Side-chain swaps in an antibody against a Fibrisoma HPt domain

The target was an HPt domain-containing protein from Fibrisoma, and the sequence used may represent just one of its domains. Its site was largely helical, with charged side chains, small alanines and a short connecting loop.

Target: MTPQNQDTQQLMTVTLQGLQGDVTTLAPQANDLIEQWNKVLGEGYDTRDDVADELYQLKRVLAEGRIAQIASSLHTLCKLTRRAADTADEDTAAQLRQLADTLDDASARIAQSR

Starting antibody Fv: VH: QVQLVQSGAEVKKPGSSVKVSCKASGGTFSSRIISWVRQAPGQGLEWMGWIVSNIGNTNYAQKFQGRVIITADESSNTAYMELNSLKSEDTAVYYCAKNGYIKDTDSGDIYYIGLPIWGQGTMVTVSS VL: DIVLTQTPLSLPVSLGDQASISCRSSQSLTYSDGITFLHWYLQKPGQSPKLLIYKGSYRASGVPDRFSGSGSGTDFTLKISRVEAEDLGVYFCSQDYNDEYITFGAGTKLELK

Modelled complex:
């Protein structure tokens, strides 16, 4: 497994664990999550600047407890992750699409929890 | 830089419905949240609800629950507010407004800053 | 619902006066991380509202430094150090705490004596 594929699996694991409960509890971990996301989607993709901007918005809305905006940011990250997958090799693309599915499920759950 | 342009004034009869549009254009950052706020003549501002345009999620003020429908068409950057079962007390100017945010160039952080961007308003008159 | 109470509702002034407008919230608008979810708007006659102050004390782009906001928790104040003719209109405080609902104060009309 390539280093990028290991980073993607680790991010997916942390994201799933963090999103199973109250999403506002992720705020203390936001900087670490942003750093892991940047390892996966920050380099080698033309969506990198859009991803970076969305991650900093997610950090702020997590800190402010803005549930609907958290769901919106996760949905946008889902779309950006799928676009990155369209340009990746087959193995990386499959993992990126799994991450995108995880984000979409989390976004829907969080939007409904209000 | 972002501009919100609303549909024109309307005159309606009691019991009918109105649908006001709000089209966004310009800008490099914009919130996906669009609020609707109304103001009856000589009165204060009254928030009606908002929509998160990219996921379709809405939240309505209790006063308007069941009468207001807020929708968005992300492909045309347009939001809509429909108010049903109109009464004379619904005579008001209806505004759309978007949350804004700024990017701190030093930290990269993005900050929400209330409602910096408002449409020009749409007068809706309800009279028999 | 979070109720915002503004005082005074009408504030007659002469040009050059100092002005002070109060907004009191029925519950704290300061989140556990210190962020304050209170904003101030000015609506001039015949115009849409315009953001003046966000998050209690930060001036929006293009807002002159004669406007200042202060306060935390439940008590907030907007001050104008020297009122100019362009400052006349109705001032509203607003809250968007935890993005549940937005509410507005009733407004304070700043007008010439």
């Amino acid at each position: 497994m390539t280093p990028q594929n290991q980073d993607t699996q680790q991010l997916m694991t942390v994201t799933l664990q963090g999103l199973q409960g109250d999403v506002t509890t992720l705020a203390p971990q936001a900087n670490d999550l942003i750093e892991q996301w940047n390892k996966v989607l920050g380099e080698g993709y033309d969506t990198r600047d859009d991803v970076a901007d969305e991650l900093y918005q997610l950090k702020r809305v997590l800190a402010e407890g803005r549930i609907a905006q958290i769901a919106s940011s996760l949905h946008t990250l889902c779309k950006l992750t799928r676009r990155a997958a369209d340009t990746a090799d087959e193995d990386t693309a499959a993992q990126l699409r799994q991450l995108a599915d995880t984000l979409d499920d989390a976004s829907a759950r969080i939007a409904q929890s209000r | 830089q972002v501009q919100l342009v609303q549909s024109g004034a309307e005159v309606k009869k009691p019991g009918s419905s109105v649908k006001v549009s709000c089209k966004a254009s310009g800008g490099t950052f914009s919130s996906r949240i669009i609020s609707w706020v109304r103001q009856a003549p000589g009165q204060g501002l009254e928030w009606m609800g908002w929509i998160v345009s990219n996921i379709g999620n809405t939240n309505y003020a209790q006063k308007f629950q069941g009468r207001v429908i807020i929708t968005a068409d992300e492909s045309s950057n347009t939001a809509y507010m429909e108010l049903n079962s109109l009464k004379s007390e619904d005579t008001a100017v209806y505004y759309c407004a978007k949350n804004g945010y700024i990017k701190d160039t030093d930290s990269g952080d993005i900050y929400y800053i209330g409602l910096p961007i408002w449409g020009q308003g749409t007068m809706v008159t309800v009279s028999s | 619902d979070i109720v915002l109470t503004q005082t005074p509702l009408s504030l007659p002034v002469s040009l050059g006066d100092q002005a002070s407008i109060s907004c009191r919230s029925s519950q704290s608008l300061t989140y556990s991380d210190g962020i304050t979810f209170l904003h101030w708007y000015l609506q001039k006659p015949g115009q849409s509202p315009k953001l003046l102050i966000y998050k209690g004390s930060y001036r929006a782009s293009g807002v002159p430094d004669r406007f200042s906001g202060s306060g935390s928790g439940t008590d907030f104040t907007l001050k104008i150090s020297r009122v100019e003719a362009e400052d006349l209109g109705v001032y509203f405080c607003s809250q968007d705490y935890n993005d549940e609902y937005i509410t507005f104060g009733a407004g304070t009309k700043l007008e010439l004596k």

All structures and binding outcomes here came from computer prediction rather than measurement. Numbering runs sequentially along each chain. Antibody residues are marked heavy or light; their partners belong to the target. Each design was built from, and compared with, the best so far, called the working design.

1. Heavy Asn54Ser/Asn57Trp was predicted to destabilize the complex severely. In CDR-H2, Asn54 had hydrogen-bonded to target Ser72 and Thr76, while Asn57 only grazed Ala111. The variant could not be placed reliably. Serine may have been too short or tryptophan too bulky, and the starting antibody remained the working design.

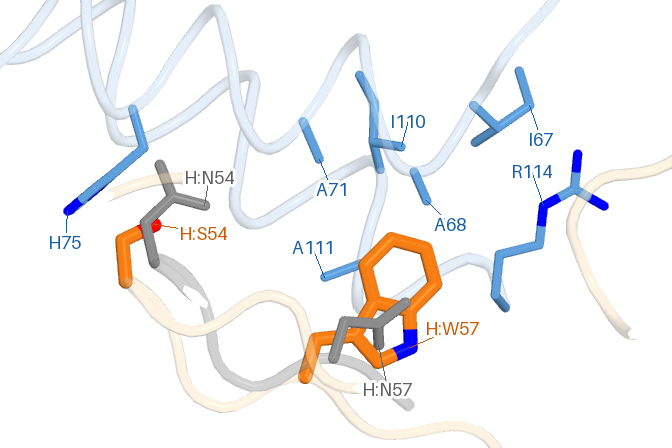
Heavy Asn54Ser/Asn57Trp near target Ala71, His75, Ala111 and Arg114, with old side chains gray, new ones orange and target residues blue. These views use one predicted model apiece and draw its polar contacts as dashes; some don't hold up in repeat predictions, and the text doesn't count them.

2. Heavy Asp109Glu left predicted stability essentially unchanged and was set aside. The longer CDR-H3 side chain lost its salt bridge to target Lys59, while heavy Asn57 gained a hydrogen bond to the Ala111 backbone. The bridge was apparently dispensable, or its loss was offset.

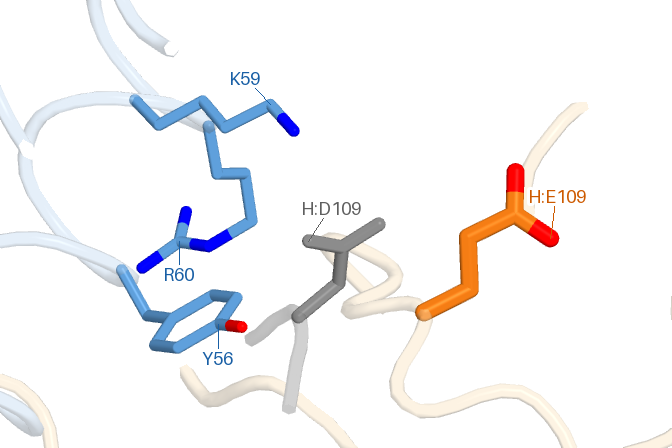
Heavy Asp109Glu with target Tyr56, Lys59 and Arg60.

3. Heavy Asn57Tyr/Thr58Lys made little predicted difference to the complex. The new CDR-H2 tyrosine lay against target Ala68 and Arg114, but neither residue at heavy 58 made lasting contact. Added contact brought no net gain, and the working design stood.

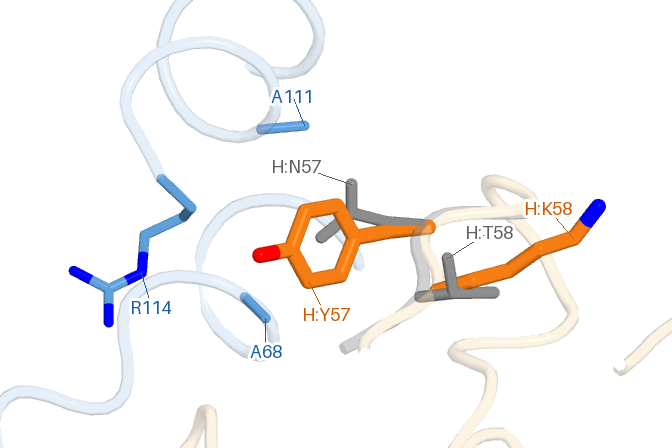
Heavy Asn57Tyr/Thr58Lys with target Ala68, Ala111 and Arg114.

4. Heavy Ile110Trp/light Asp96Tyr was predicted to destabilize the complex greatly and was dropped. Heavy Ile110 had rested on target Asp53, Tyr56 and Gln57, and light Asp96, in CDR-L3, had formed a salt bridge with Arg66. No dependable binding mode emerged. Losing that charge was a plausible cause, though the large indole might also have interfered.

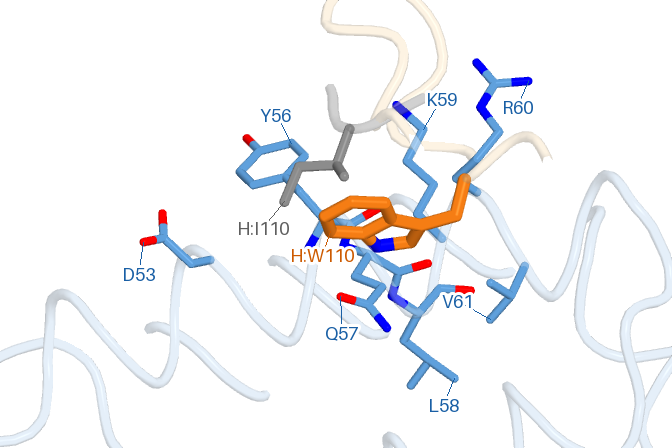
Heavy Ile110Trp laid onto the earlier pose, near target Asp53, Tyr56 and Gln57.

5. With heavy Trp50Leu, the complex was predicted to be destabilized, so the swap was rejected. The CDR-H2 tryptophan had covered target Ala68 and Arg114, and without it the antibody's placement became uncertain. Leucine probably could not replace a broad aromatic face, which suits both an alanine methyl group and an arginine side chain.

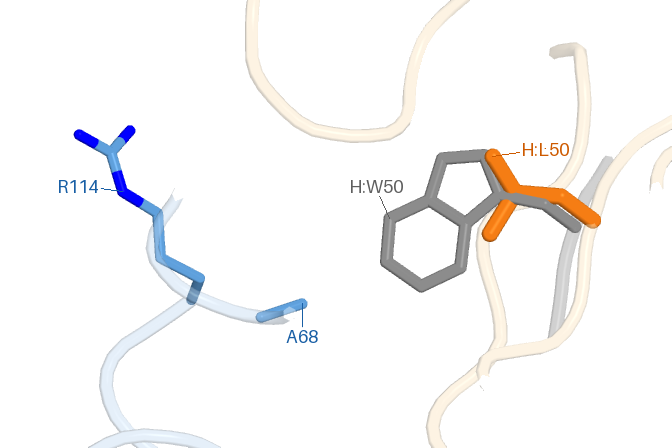
Heavy Trp50Leu with target Ala68 and Arg114.

6. Heavy Phe29Tyr/Tyr112Thr was predicted to stabilize the complex and became the working design. Phe29, in CDR-H1, had touched target Asp53; Tyr112, in CDR-H3, had hydrogen-bonded to Gln57 and lain against Val61, Arg66 and Gln69. Neither replacement held a steady contact, but heavy Tyr101 now met Gln69 and light Tyr31 met Gly65. Removing a large ring may have let neighboring loops settle, although neither swap was tested alone.

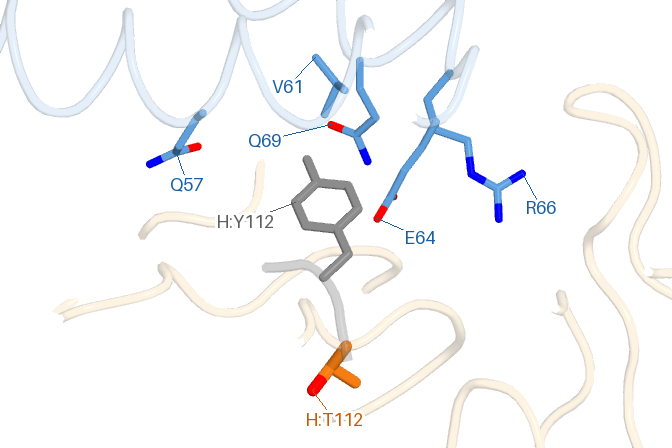
Heavy Tyr112Thr with target Gln57, Val61, Arg66 and Gln69.

7. Heavy Asn57Glu/Ile110Tyr was predicted to stabilize the complex further, and both swaps were kept. In the working design, Asn57 had hydrogen-bonded to target Arg114; glutamate made a salt bridge there and also touched Ala111. Ile110 had slipped out of steady contact, whereas tyrosine reached Asp53, Tyr56 and Gln57. Charge pairing, restored packing or both could have helped.

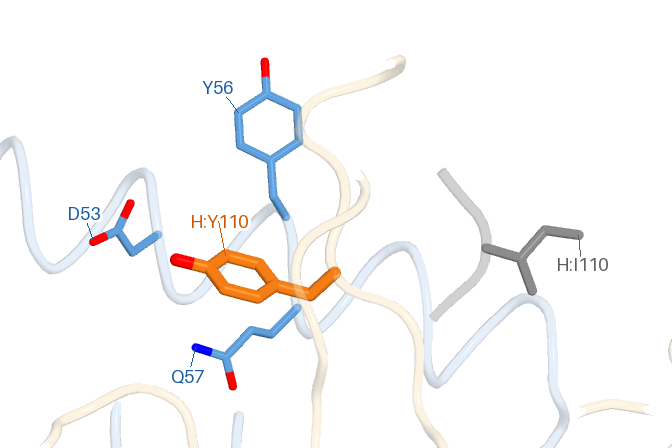
Heavy Ile110Tyr near target Asp53, Tyr56 and Gln57, with the old binder laid onto the new pose.

8. Heavy Asn54Leu/Tyr110Phe was predicted to destabilize the complex sharply and was discarded. Leucine could not reproduce the amide's hydrogen bonds to target Ser72 and Thr76, and phenylalanine lacked the hydroxyl of the ring beside Asp53. With no trustworthy arrangement to inspect, the lost hydrogen bonds were only a likely explanation.

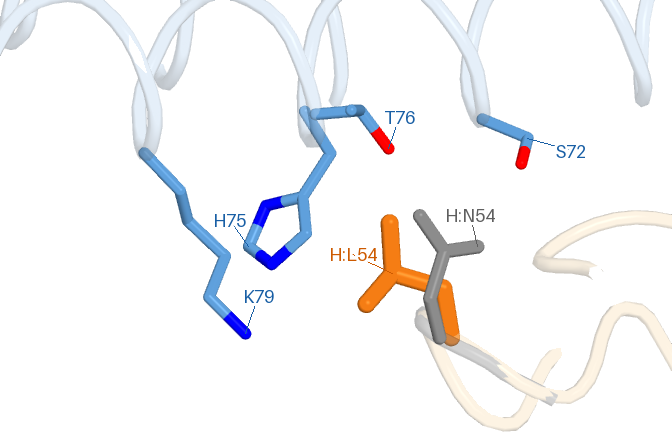
Heavy Asn54Leu laid onto the earlier pose, near target Ser72, His75 and Thr76.

9. For light Asp96Ile/Glu100Lys, the prediction was a large destabilization. Both CDR-L3 acids had formed salt bridges with target Arg66, and Glu100 had also hydrogen-bonded to Gln69. The variant found no convincing fit, plausibly because the arginine lost these partners and faced a like charge. Both acids were retained.

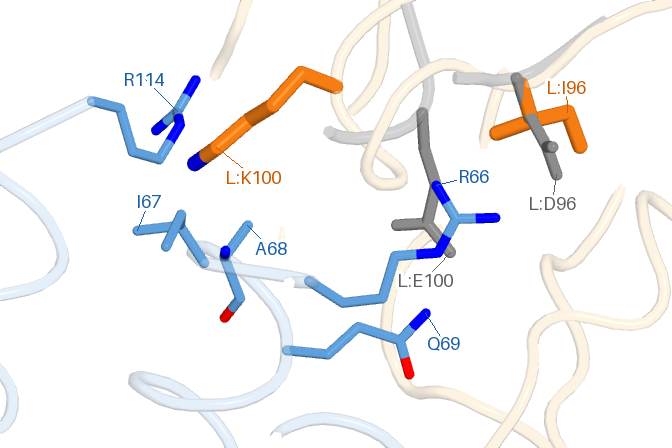
Light Asp96Ile/Glu100Lys laid onto the earlier pose, near target Arg66 and Gln69.

10. Heavy Glu57Arg/light Asp99Ser was predicted to destabilize the complex strongly and was not adopted. Both original acids had paired with target Arg114, and light Asp99, in CDR-L3, had also hydrogen-bonded to the backbone of Ile67 and Ala68. The variant's position was unresolved. Reversing one charge and removing the other probably turned attraction into repulsion.

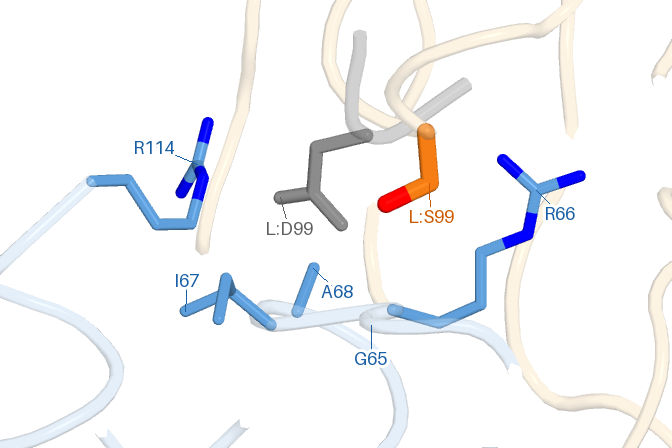
Light Asp99Ser laid onto the earlier pose, near target Ile67, Ala68 and Arg114.

11. Heavy Ile33Arg alone was predicted to destabilize the complex severely. The CDR-H1 isoleucine had sat against target Gln69, and the variant had no reliable placement. A long, charged side chain probably fitted poorly where a compact hydrophobic one had packed, so isoleucine stayed.

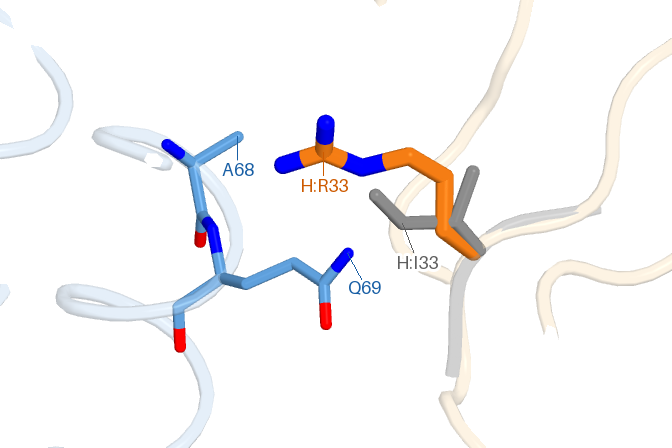
Heavy Ile33Arg laid onto the earlier pose, near target Ala68 and Gln69.

12. Heavy Asn54Tyr/light Asp99Leu was predicted to destabilize the complex greatly, leaving the working design unchanged. The swaps removed the amide that bonded to target Ser72 and Thr76 and the carboxylate that engaged Arg114 and the Ile67 and Ala68 backbone. No clear binding mode remained, and either loss could have been responsible.

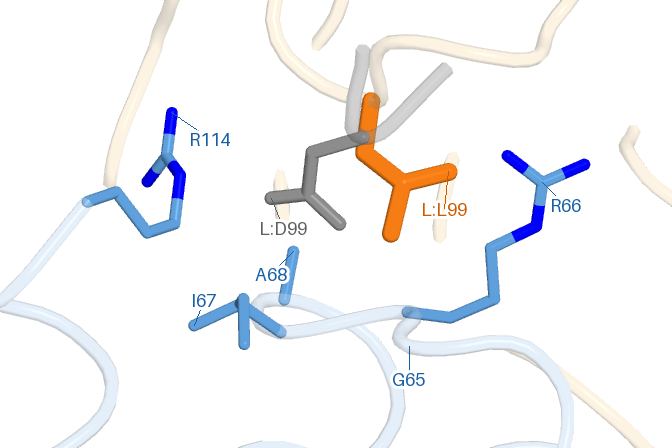
Light Asp99Leu laid onto the earlier pose, near target Ile67, Ala68 and Arg114.

13. Light Asn98Arg was predicted to stabilize the complex and was carried forward. The CDR-L3 asparagine had made no lasting contact, whereas arginine lay against target Gly65 and hydrogen-bonded to its backbone. Its length probably let it reach a backbone left accessible by glycine's lack of a side chain. Contacts also shifted elsewhere: heavy Tyr101, Tyr110 and Thr112 engaged Arg60, while heavy Tyr111 left it.

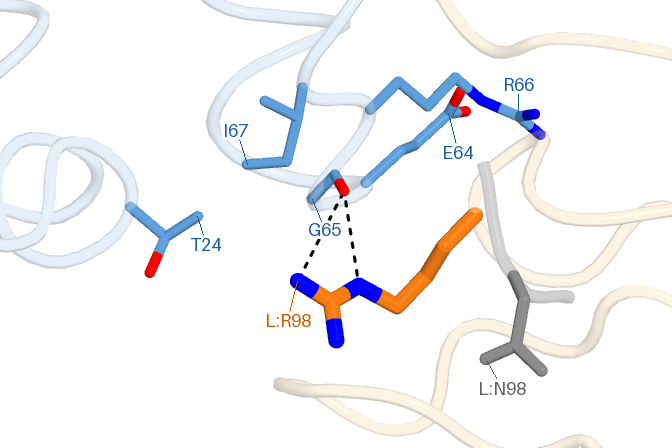
Light Asn98Arg near target Glu64, Gly65 and Arg66, with the old binder laid onto the new pose.

14. Heavy Thr112Ile/Pro116Ala, both in CDR-H3, was predicted to stabilize the complex and was kept. Thr112 had by now hydrogen-bonded to target Arg60 and Glu64; isoleucine gave up those bonds and nestled against Arg60 and Arg66, presumably along their hydrocarbon stems. Heavy Lys103 and Tyr110 gained polar contacts with Asp53. Heavy 116 made no steady contact before or after, but removing proline might have relaxed the loop, so the credit could not be assigned.

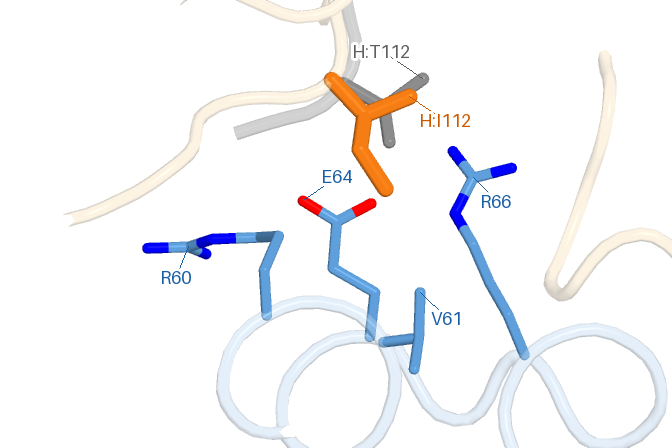
Heavy Thr112Ile with target Arg60, Val61, Glu64 and Arg66.

Design 14 was the best overall, with a confidently modelled interface and far greater predicted stability than the start. It carried heavy Phe29Tyr/Asn57Glu/Ile110Tyr/Tyr112Ile/Pro116Ala and light Asn98Arg.

Final antibody Fv: VH: QVQLVQSGAEVKKPGSSVKVSCKASGGTYSSRIISWVRQAPGQGLEWMGWIVSNIGETNYAQKFQGRVIITADESSNTAYMELNSLKSEDTAVYYCAKNGYIKDTDSGDYYIIGLAIWGQGTMVTVSS VL: DIVLTQTPLSLPVSLGDQASISCRSSQSLTYSDGITFLHWYLQKPGQSPKLLIYKGSYRASGVPDRFSGSGSGTDFTLKISRVEAEDLGVYFCSQDYRDEYITFGAGTKLELK

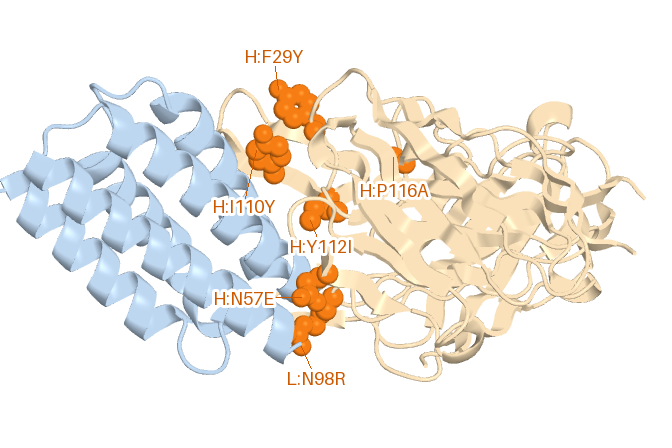
The final complex, with the target pale blue, the binder pale orange and side chains differing from the start as orange spheres.

For this target, the predictions favored acids facing Arg66 and Arg114, notably light Asp96 and Asp99 and heavy Glu57, and an amide at heavy 54 bonding to Ser72 and Thr76. They favored tryptophan at heavy 50 over Ala68 and Arg114, isoleucine at heavy 33 against Gln69, and arginine at light 98 reaching the Gly65 backbone. In CDR-H3, the preferred combination placed tyrosine at heavy 110 along Asp53, Tyr56 and Gln57, and a compact branched residue at heavy 112. The changes to avoid were shrinking heavy Trp50, putting arginine at heavy 33 and, on the evidence of paired swaps only, replacing heavy Asn54 or stripping negative charge from around Arg66 and Arg114.